# Side-chain swaps in a nanobody against a RelE/StbE toxin

The starting design is a nanobody that lies across a helix of its target, with its CDR3 loop reaching a neighboring strand. The target is a RelE/StbE family mRNA interferase toxin from a type II toxin-antitoxin system of Candidatus Beckwithbacteria.

Target sequence: MTGKTVKIEFSSAFSRHLKKLNPQIRKKLPALMVIFSGDPFHRRLKTHKLTGKLKDKYTFSLAPNLRIVFTFIDNNQTALFIDIGAHNQVYR

Starting nanobody: QLQLVESGGGLVQAGGSLRLSCTASGSSGAMGWFRQGPGKEREFVAVISRSGSSTYYVDSVKGRFTISRDNAKNTLYLQMNSLKSEDTAVYYCAALEKLGVWLSYWGKGTRVTVSS

Predicted complex (target, then binder):
């Protein structure tokens, strides 16, 4: 168990959206990434699987009305962070 | 590869205090503490940003535990006050670092036993 975690990679789109966030919200992300790397489905993250055109993708909560979209790659060893936005924006 | 070494675990009576340390072999991003009690799954305890400006705690330790870091010493701390028997666990240090991708590194843990 110790030493085995999920790697995290940012897409270019995710990086662009991250730079546009309120700095106080953006500062929360590294701490949440520590939690995520230990367990992407930890209760604190409120992770769930998406449906429809976003099947095979997941979201977790960055802030009350702001979610990160990610998918697993490399046989589930890496999570690729794809997008950030308000709840209704990341689901379209 | 970043190496993390926890210390400060031991036997303590309920109501007592203990301070855990974790020394990293180099600078890192966000750092945190996880723990695994007997027969339980590993659980998140606390996390702190690189600058120290953002912290999160699991609800069961809020008000009792304080996470902090000293970046000049590459060291993470967990001050544990008002300890309870349910705090008995092996405590693990974790750190986030970017090496192409974001990677987390984990120590081997330090044991904390809280006796009633």
């Amino acid at each position: 168990m110790t030493g085995k975690t999920v790697k995290i990679e940012f897409s270019s789109a995710f990086s662009r959206h991250l730079k546009k966030l309120n700095p106080q919200i953006r500062k929360k992300l590294p701490a949440l990434m520590v939690i995520f790397s230990g367990d992407p489905f930890h209760r604190r993250l409120k992770t769930h699987k998406l449906t429809g055109k976003l099947k095979d993708k997941y979201t977790f909560s960055l802030a009350p009305n702001l979610r990160i979209v990610f998918t697993f790659i490399d046989n589930n060893q890496t999570a690729l962070f794809i997008d950030i936005g308000a709840h209704n924006q990341v689901y379209r | 590869q970043l190496q993390l070494v926890e210390s400060g675990g031991g036997l303590v009576q309920a109501g007592g205090s203990l301070r855990l340390s974790c020394t990293a072999s180099g600078s890192s991003g966000a750092m945190g503490w996880f723990r695994q009690g007997p027969g339980k799954e590993r659980e998140f305890v606390a996390v702190i940003s690189r600058s120290g400006s953002s912290t999160y705690y699991v609800d069961s330790v809020k008000g009792r535990f304080t996470i902090s870091r000293d970046n000049a010493k590459n060291t993470l701390y967990l001050q544990m006050n008002s300890l309870k028997s349910e705090d008995t666990a092996v405590y693990y240090c974790a750190a986030l670092e970017k090496l192409g991708v974001w990677l987390s590194y984990w120590g081997k843990g330090t044991r904390v036993t809280v006796s009633s």

Numbering is sequential along each chain, with no antibody scheme. Binder Ala30, Phe34, Phe44, Val47, Tyr56 and Leu96 cover the target helix from Lys28 to Ile35, while binder Trp102 lies between helix and strand. All structures and outcomes here come from computation, so they are plausible but unmeasured.

Each candidate makes swaps in the baseline, the best binder so far. Residues belong to the binder unless marked as the target's.

## 1. Trp102Asp and Leu103Asp

Q: Trp102 touches target Ile8, Phe10 and Met33, and Leu103 touches target Lys7. What happens when both become aspartate?

A: Predicted binding is greatly reduced, and no reliable pose emerges. Two negative charges probably suit this largely nonpolar patch poorly.

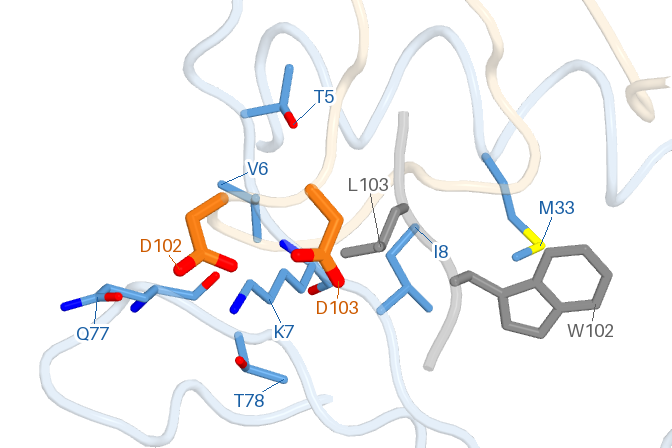
Trp102Asp and Leu103Asp are overlaid on the earlier pose near target Lys7, Ile8 and Met33, with old side chains gray, new ones orange and target residues blue. In every panel, a dashed line is a polar contact in that particular model; the text follows the consensus of the predictions, so the two can differ.

## 2. Gly29Ala

Q: Gly29, in CDR1, has no consistent target contact. Does adding a methyl group matter?

A: Predicted affinity increases greatly, and this becomes the baseline. Ala29 only grazes target Pro30, and Tyr56 leaves target Lys28. These contacts hardly explain the gain; alanine may steady the loop.

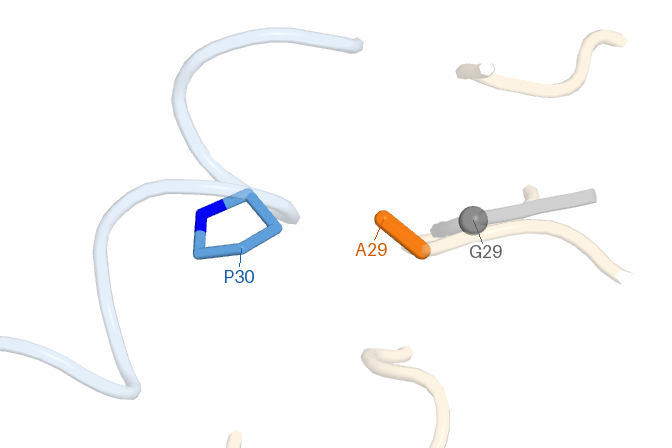
Gly29Ala is shown beside target Pro30.

## 3. Trp102Phe

Q: Trp102 rests against target Ile8, Phe10 and Met33, sharing a backbone hydrogen bond with the first. How does phenylalanine compare?

A: Predicted binding is weaker. Phe102 keeps those neighbors without the hydrogen bond, and its smaller ring may fill the space less well.

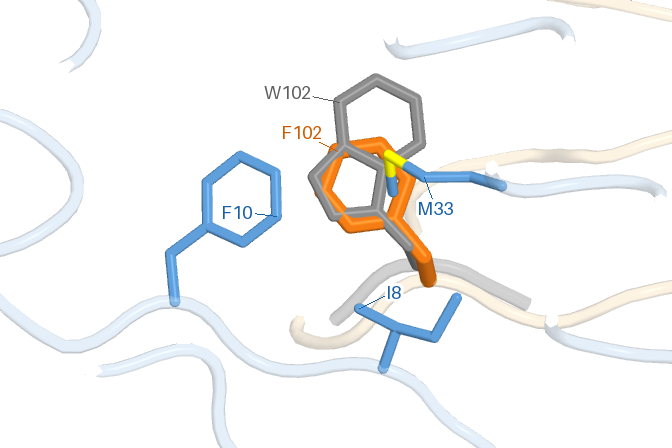
Trp102Phe is shown with target Ile8, Phe10 and Met33.

## 4. Ser49Asn and Tyr56Ala

Q: Ser49 brushes target Lys27 and Ala31, while Tyr56 covers target Ala31, Leu32, Ile35 and Arg44. What do these swaps do?

A: The predicted effect is negative. Asn49 hydrogen-bonds to the backbone of target Lys27, but Ala56 retains only target Arg44. Losing the ring's coverage of the helix probably outweighs the new bond.

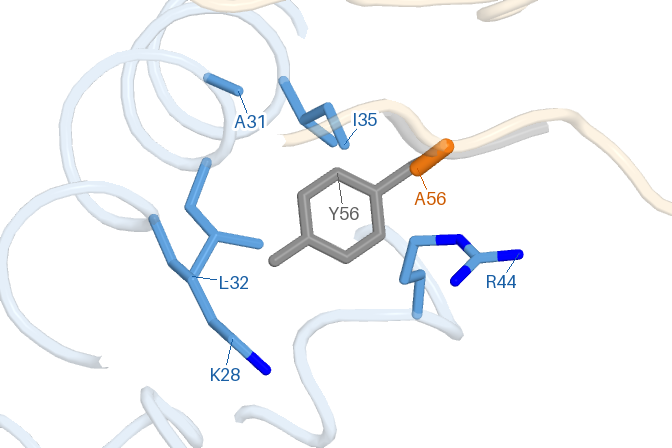
Tyr56Ala is shown with target Ala31, Leu32, Ile35 and Arg44.

## 5. Thr55Ile and Ser104Val

Q: Thr55 makes no lasting target contact, and Ser104 hydrogen-bonds to target Ser37. What if both become nonpolar?

A: Predicted binding is improved, and both swaps carry forward. Val104 sits against target Ser37 and Ile55 stays out of contact. Ala29 settles onto target Pro30 and Phe34 onto target Ile35, although Trp102 loses its bond and packing with target Ile8. A closer fit along the helix may help, but neither swap can be credited alone.

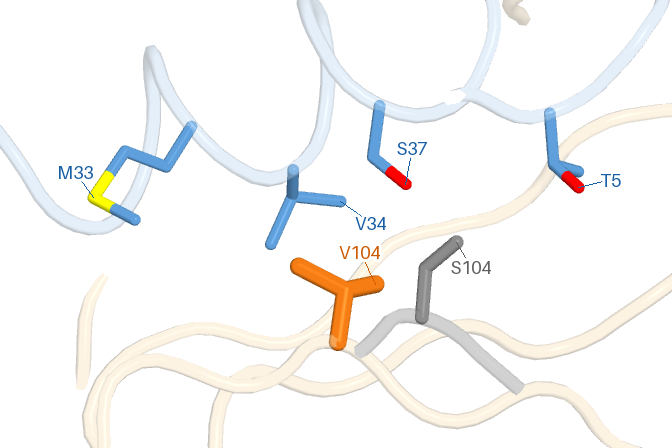
Ser104Val is shown with target Met33, Val34 and Ser37.

## 6. Ser53Arg and Ser54Ile

Q: Both CDR2 serines skim target Lys27, and Ser54 also skims target Lys28 and Ala31. What do larger side chains change?

A: Predicted binding is essentially unchanged, so the baseline stays. Ile54 meets target Lys27 and Lys28, while Arg53 brings a positive charge near the former. Packing and repulsion may cancel.

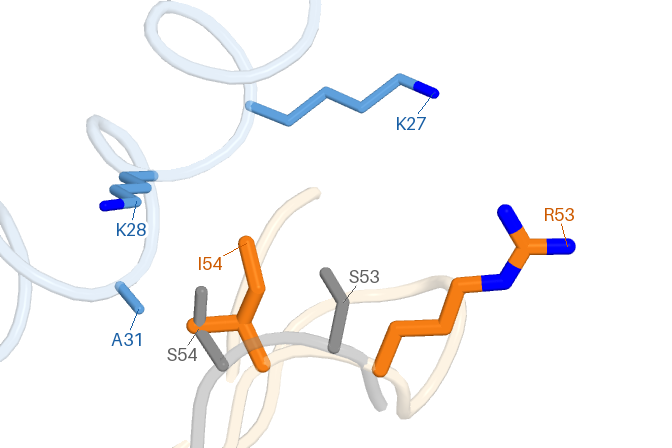
Ser53Arg and Ser54Ile are shown with target Lys27, Lys28 and Ala31.

## 7. Ala30Ile and Trp102Met

Q: Ala30 touches target Pro30 and Ala31; Trp102 now touches target Phe10, Leu18, Leu29 and Met33. How does this pair of swaps fare?

A: Predicted affinity decreases sharply, with no dependable pose. Isoleucine may crowd the helix, and flexible methionine may poorly replace a broad, rigid ring.

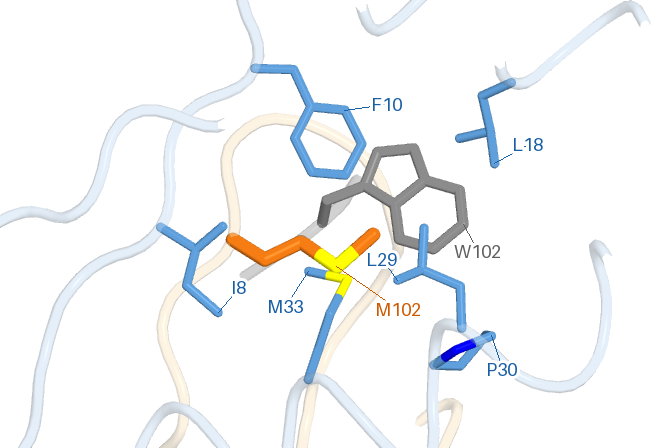
Trp102Met is shown with target Phe10, Leu18, Leu29 and Met33.

## 8. Ala30Ile and Ala94Arg

Q: Ala30 lies against target Pro30 and Ala31, and Ala94 just reaches target Val34. What follows from enlarging both?

A: Predicted binding is much weaker, again without a reliable pose. Bulk near the helix or a buried arginine charge could be responsible.

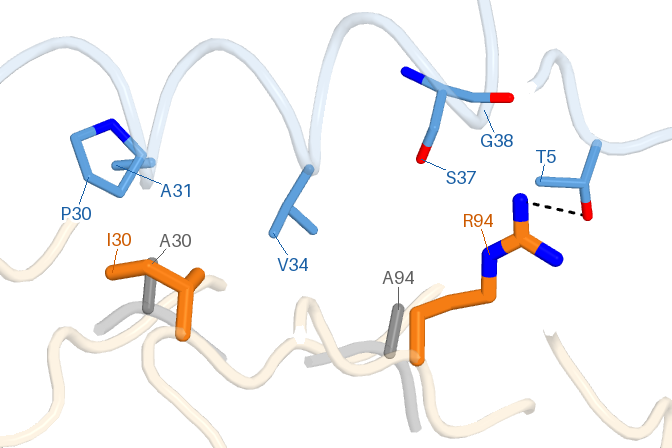
Ala30Ile and Ala94Arg are shown with target Pro30, Ala31 and Val34.

## 9. Val104Asn

Q: Val104 rests on target Ser37. What does a polar amide do there?

A: Predicted binding is reduced. Asn104 keeps the contact and adds a hydrogen bond, but Phe34 loses target Ile35 and Trp102 loses target Leu18. The bond may not repay the cost of stripping water from the amide.

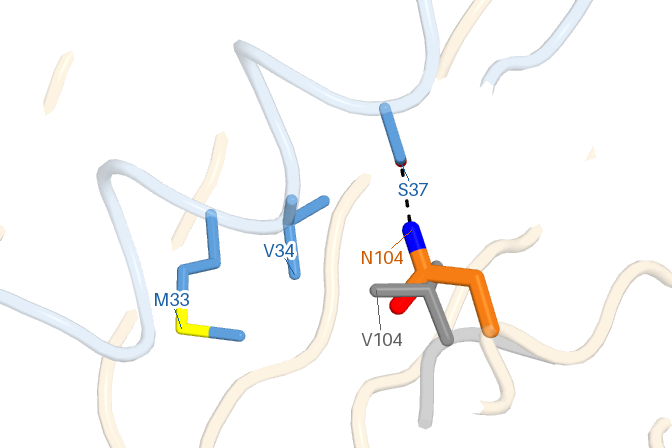
Val104Asn is shown with target Met33, Val34 and Ser37.

## 10. Trp102Tyr and Val104Ala

Q: Trp102 contacts target Phe10, Leu18, Leu29 and Met33, and Val104 contacts target Ser37. What if both shrink?

A: Predicted affinity decreases. Tyr102 touches target Ile8 and Met33 and restores the backbone bond, but loses the other partners. Ala104 only brushes target Thr5 and Ser37. Thinner nonpolar packing is a likely cause.

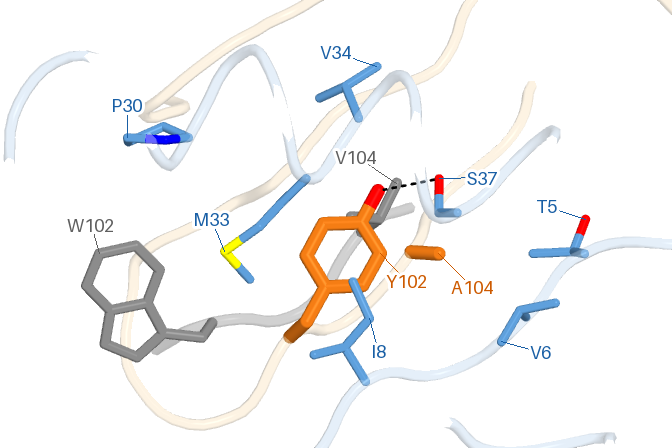
Trp102Tyr and Val104Ala are shown with target Ile8, Met33 and Ser37.

## 11. Ala30Phe

Q: Ala30 sits on target Pro30 and Ala31. What is the effect of an aromatic ring here?

A: The predicted effect is negative. Phe30 keeps only target Pro30, and the binder shifts. Glu41 gains a salt bridge to target Arg43, but Ala29, Phe34 and Phe44 lose helix contacts. The ring seems too large for the original seating.

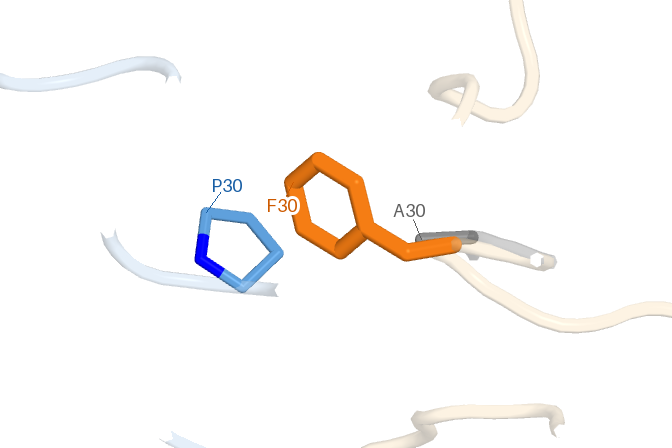
Ala30Phe is shown by target Pro30, with the old binder overlaid on the new pose.

## 12. Ala30Phe and Gly32Asp

Q: Ala30 meets target Pro30 and Ala31, and Gly32 grazes target Val34. What happens when aspartate accompanies the ring?

A: Predicted binding is weaker than the baseline's. The pose shifts, with Phe30 on target Pro30 and Asp32 only skimming the helix. The same helix contacts disappear as with Ala30Phe alone, which suggests the ring is responsible.

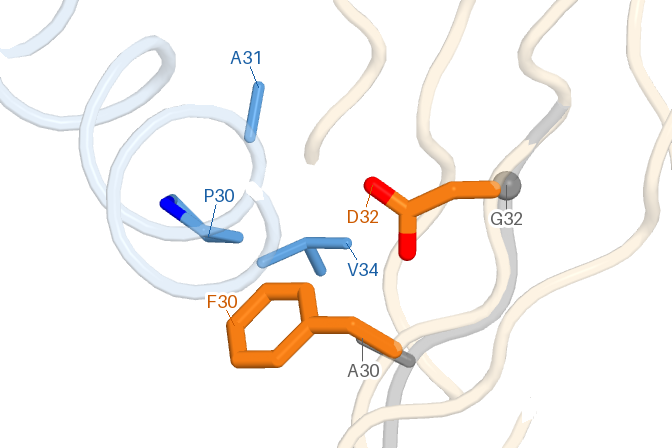
Ala30Phe and Gly32Asp are shown by target Pro30, Ala31 and Val34, with the old binder overlaid on the new pose.

## 13. Val47Tyr and Leu96Asn

Q: Val47 touches target Ala31, Val34 and Ile35, and Leu96 touches target Pro30 and Met33. How do their replacements compare?

A: Predicted affinity decreases steeply. Tyr47 loses target Val34, Asn96 loses target Met33, and Tyr56 loses its hold on the helix. Added bulk and polarity probably both disturb this nonpolar patch.

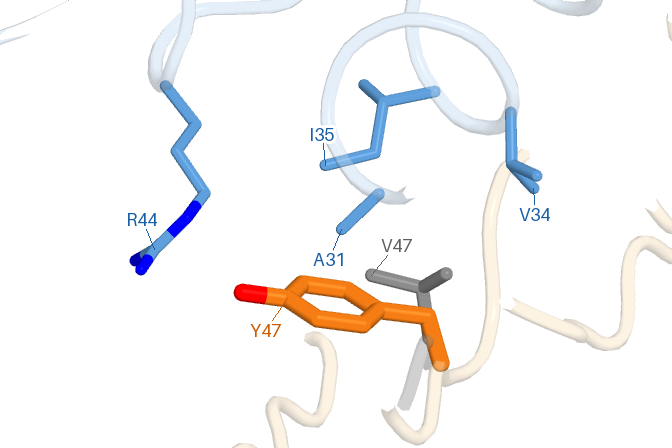
Val47Tyr is shown with target Ala31, Val34 and Ile35.

## 14. Ala30Leu and Tyr56Arg

Q: Ala30 contacts target Pro30 and Ala31, while Tyr56 spans target Ala31, Leu32, Ile35 and Arg44. What do leucine and arginine bring?

A: The predicted effect is strongly negative. The binder shifts, leaving Leu30 on target Pro30 and Arg56 against target Lys27 and Lys28. Crowding, lost aromatic packing and neighboring positive charges may all contribute.

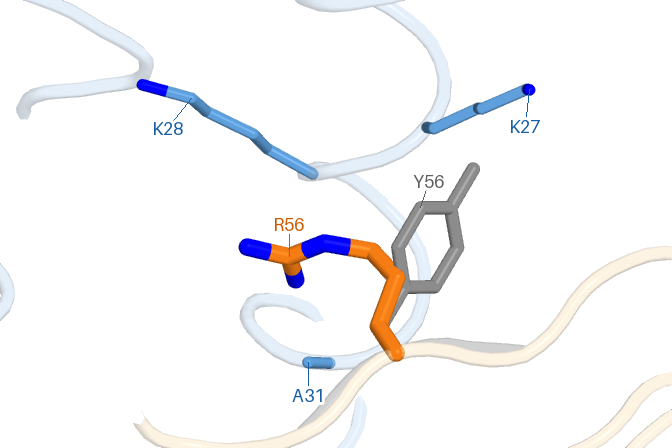
Tyr56Arg is shown by target Lys27, Lys28 and Ala31, with the old binder overlaid on the new pose.

## 15. Val104Tyr

Q: Val104 touches target Ser37. What comes of tyrosine's longer reach?

A: Predicted binding is far weaker. Tyr104 adds contact with target Ile8 and a hydrogen bond to the backbone of target Met33, yet Phe34 loses target Ile35 and Trp102 loses target Leu18. The ring may disrupt neighboring packing, though the contacts do not explain so large a drop.

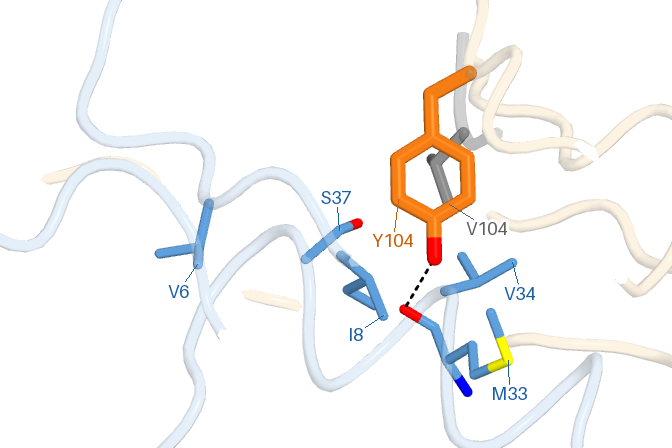
Val104Tyr is shown with target Ile8, Met33 and Ser37.

## 16. Val47Phe

Q: Val47 nestles among target Ala31, Val34 and Ile35. How does a larger, fully nonpolar residue fare?

A: Predicted binding is greatly reduced. Phe47 trades target Ile35 for target Pro30, which Ala29 and Ala30 both lose. Since the swap adds no polarity, size or shape is the likely problem.

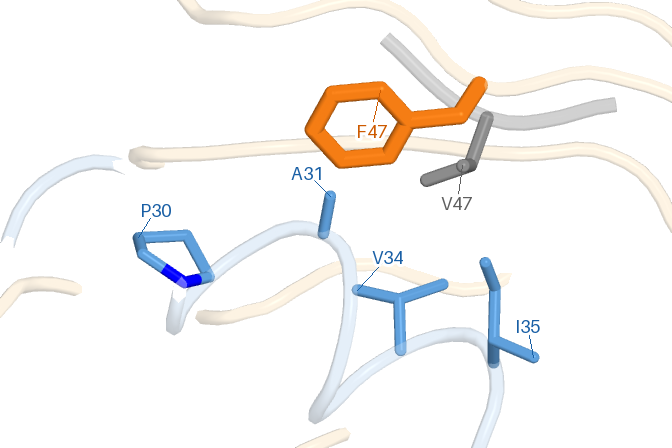
Val47Phe is shown with target Pro30, Ala31, Val34 and Ile35.

## 17. Glu97Gln and Leu103Tyr

Q: In the baseline's CDR3, neither Glu97 nor Leu103 contacts the target consistently. Do swaps here register?

A: Predicted affinity increases, making this the new baseline. Tyr103 lies against target Thr5 and Lys7, Val101 regains target Lys7 and Glu9, and Gln97 stays out of contact. Better coverage of the strand may explain the gain, though removing glutamate's charge could also matter.

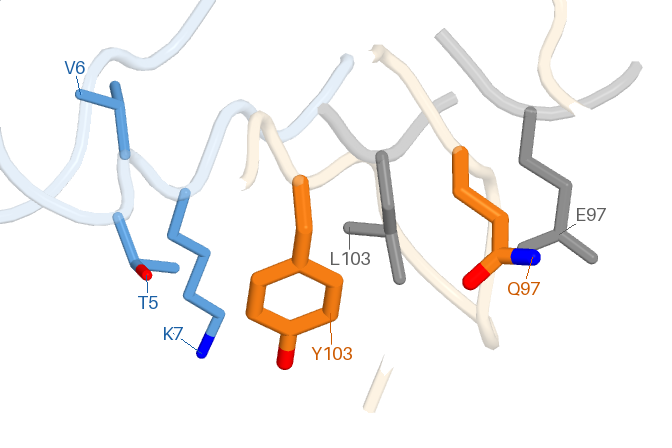
Glu97Gln and Leu103Tyr are shown with target Thr5, Val6 and Lys7.

## 18. Ser54Arg

Q: Ser54 now hydrogen-bonds to the backbone of target Lys27. What does arginine change?

A: The predicted effect is about neutral, and the swap is not kept. Arg54 instead bonds to target Gln24 and leans on target Lys28, apparently an even trade.

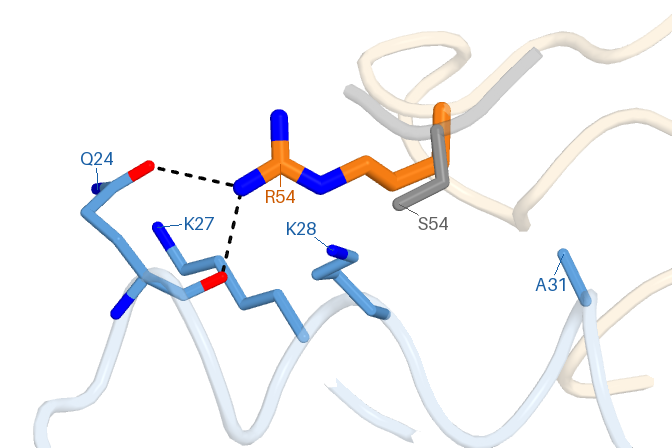
Ser54Arg is shown with target Gln24, Lys27 and Lys28.

## 19. Val47Leu and Val101Phe

Q: Val47 meets target Ala31, Val34 and Ile35, and Val101 meets target Lys7 and Glu9. What if both grow?

A: Predicted binding is much weaker. The pose shifts: Phe101 adds target Thr78, but Leu47 slides off target Val34 and Ile35 toward target Pro30. Poor fit at position 47 would match earlier candidates, although it is not isolated here.

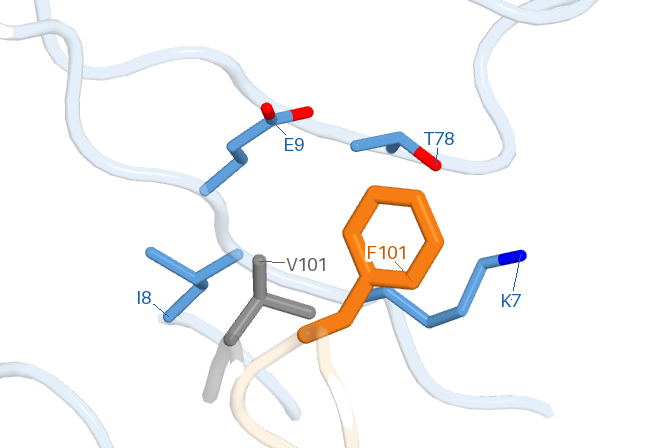
Val101Phe is shown with target Lys7, Glu9 and Thr78.

## The overall best design

Candidate 17 is the best, carrying Gly29Ala, Thr55Ile, Glu97Gln, Leu103Tyr and Ser104Val. Its predicted binding is far stronger than the starting design's, and its interface is modelled with confidence.

Final sequence: QLQLVESGGGLVQAGGSLRLSCTASGSSAAMGWFRQGPGKEREFVAVISRSGSSIYYVDSVKGRFTISRDNAKNTLYLQMNSLKSEDTAVYYCAALQKLGVWYVYWGKGTRVTVSS

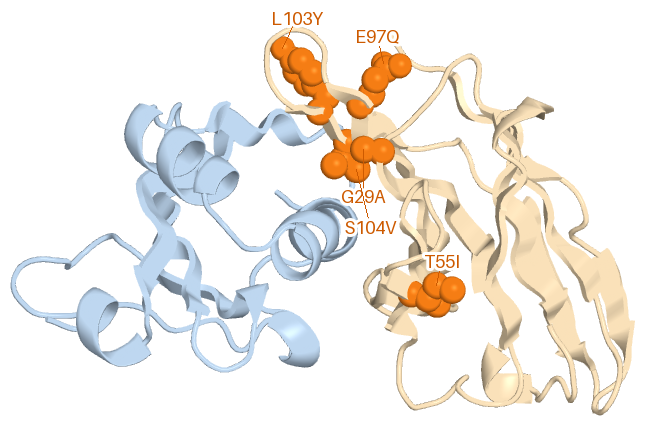
The final complex shows the target in pale blue and the binder in pale orange, with side chains that differ from the start as orange spheres.

## What this target wants

Against the target helix, the predictions favor a close nonpolar fit: alanines at binder positions 29 and 30 and compact valine at 47, surrounded by Phe34, Phe44, Tyr56 and Leu96.

Toward the strand, they favor tryptophan's broad ring at 102 and valine at 104, whose backbones hydrogen-bond to target Ile8 and Val6 respectively. Tyrosine at 103 is favored at least alongside Gln97, while positions 53 and 54 appear tolerant.

The predictions argue against extra bulk at 30, 47 or 104, smaller residues at 102, and charges facing the nonpolar patch. New hydrogen bonds do not appear to compensate for disturbed packing.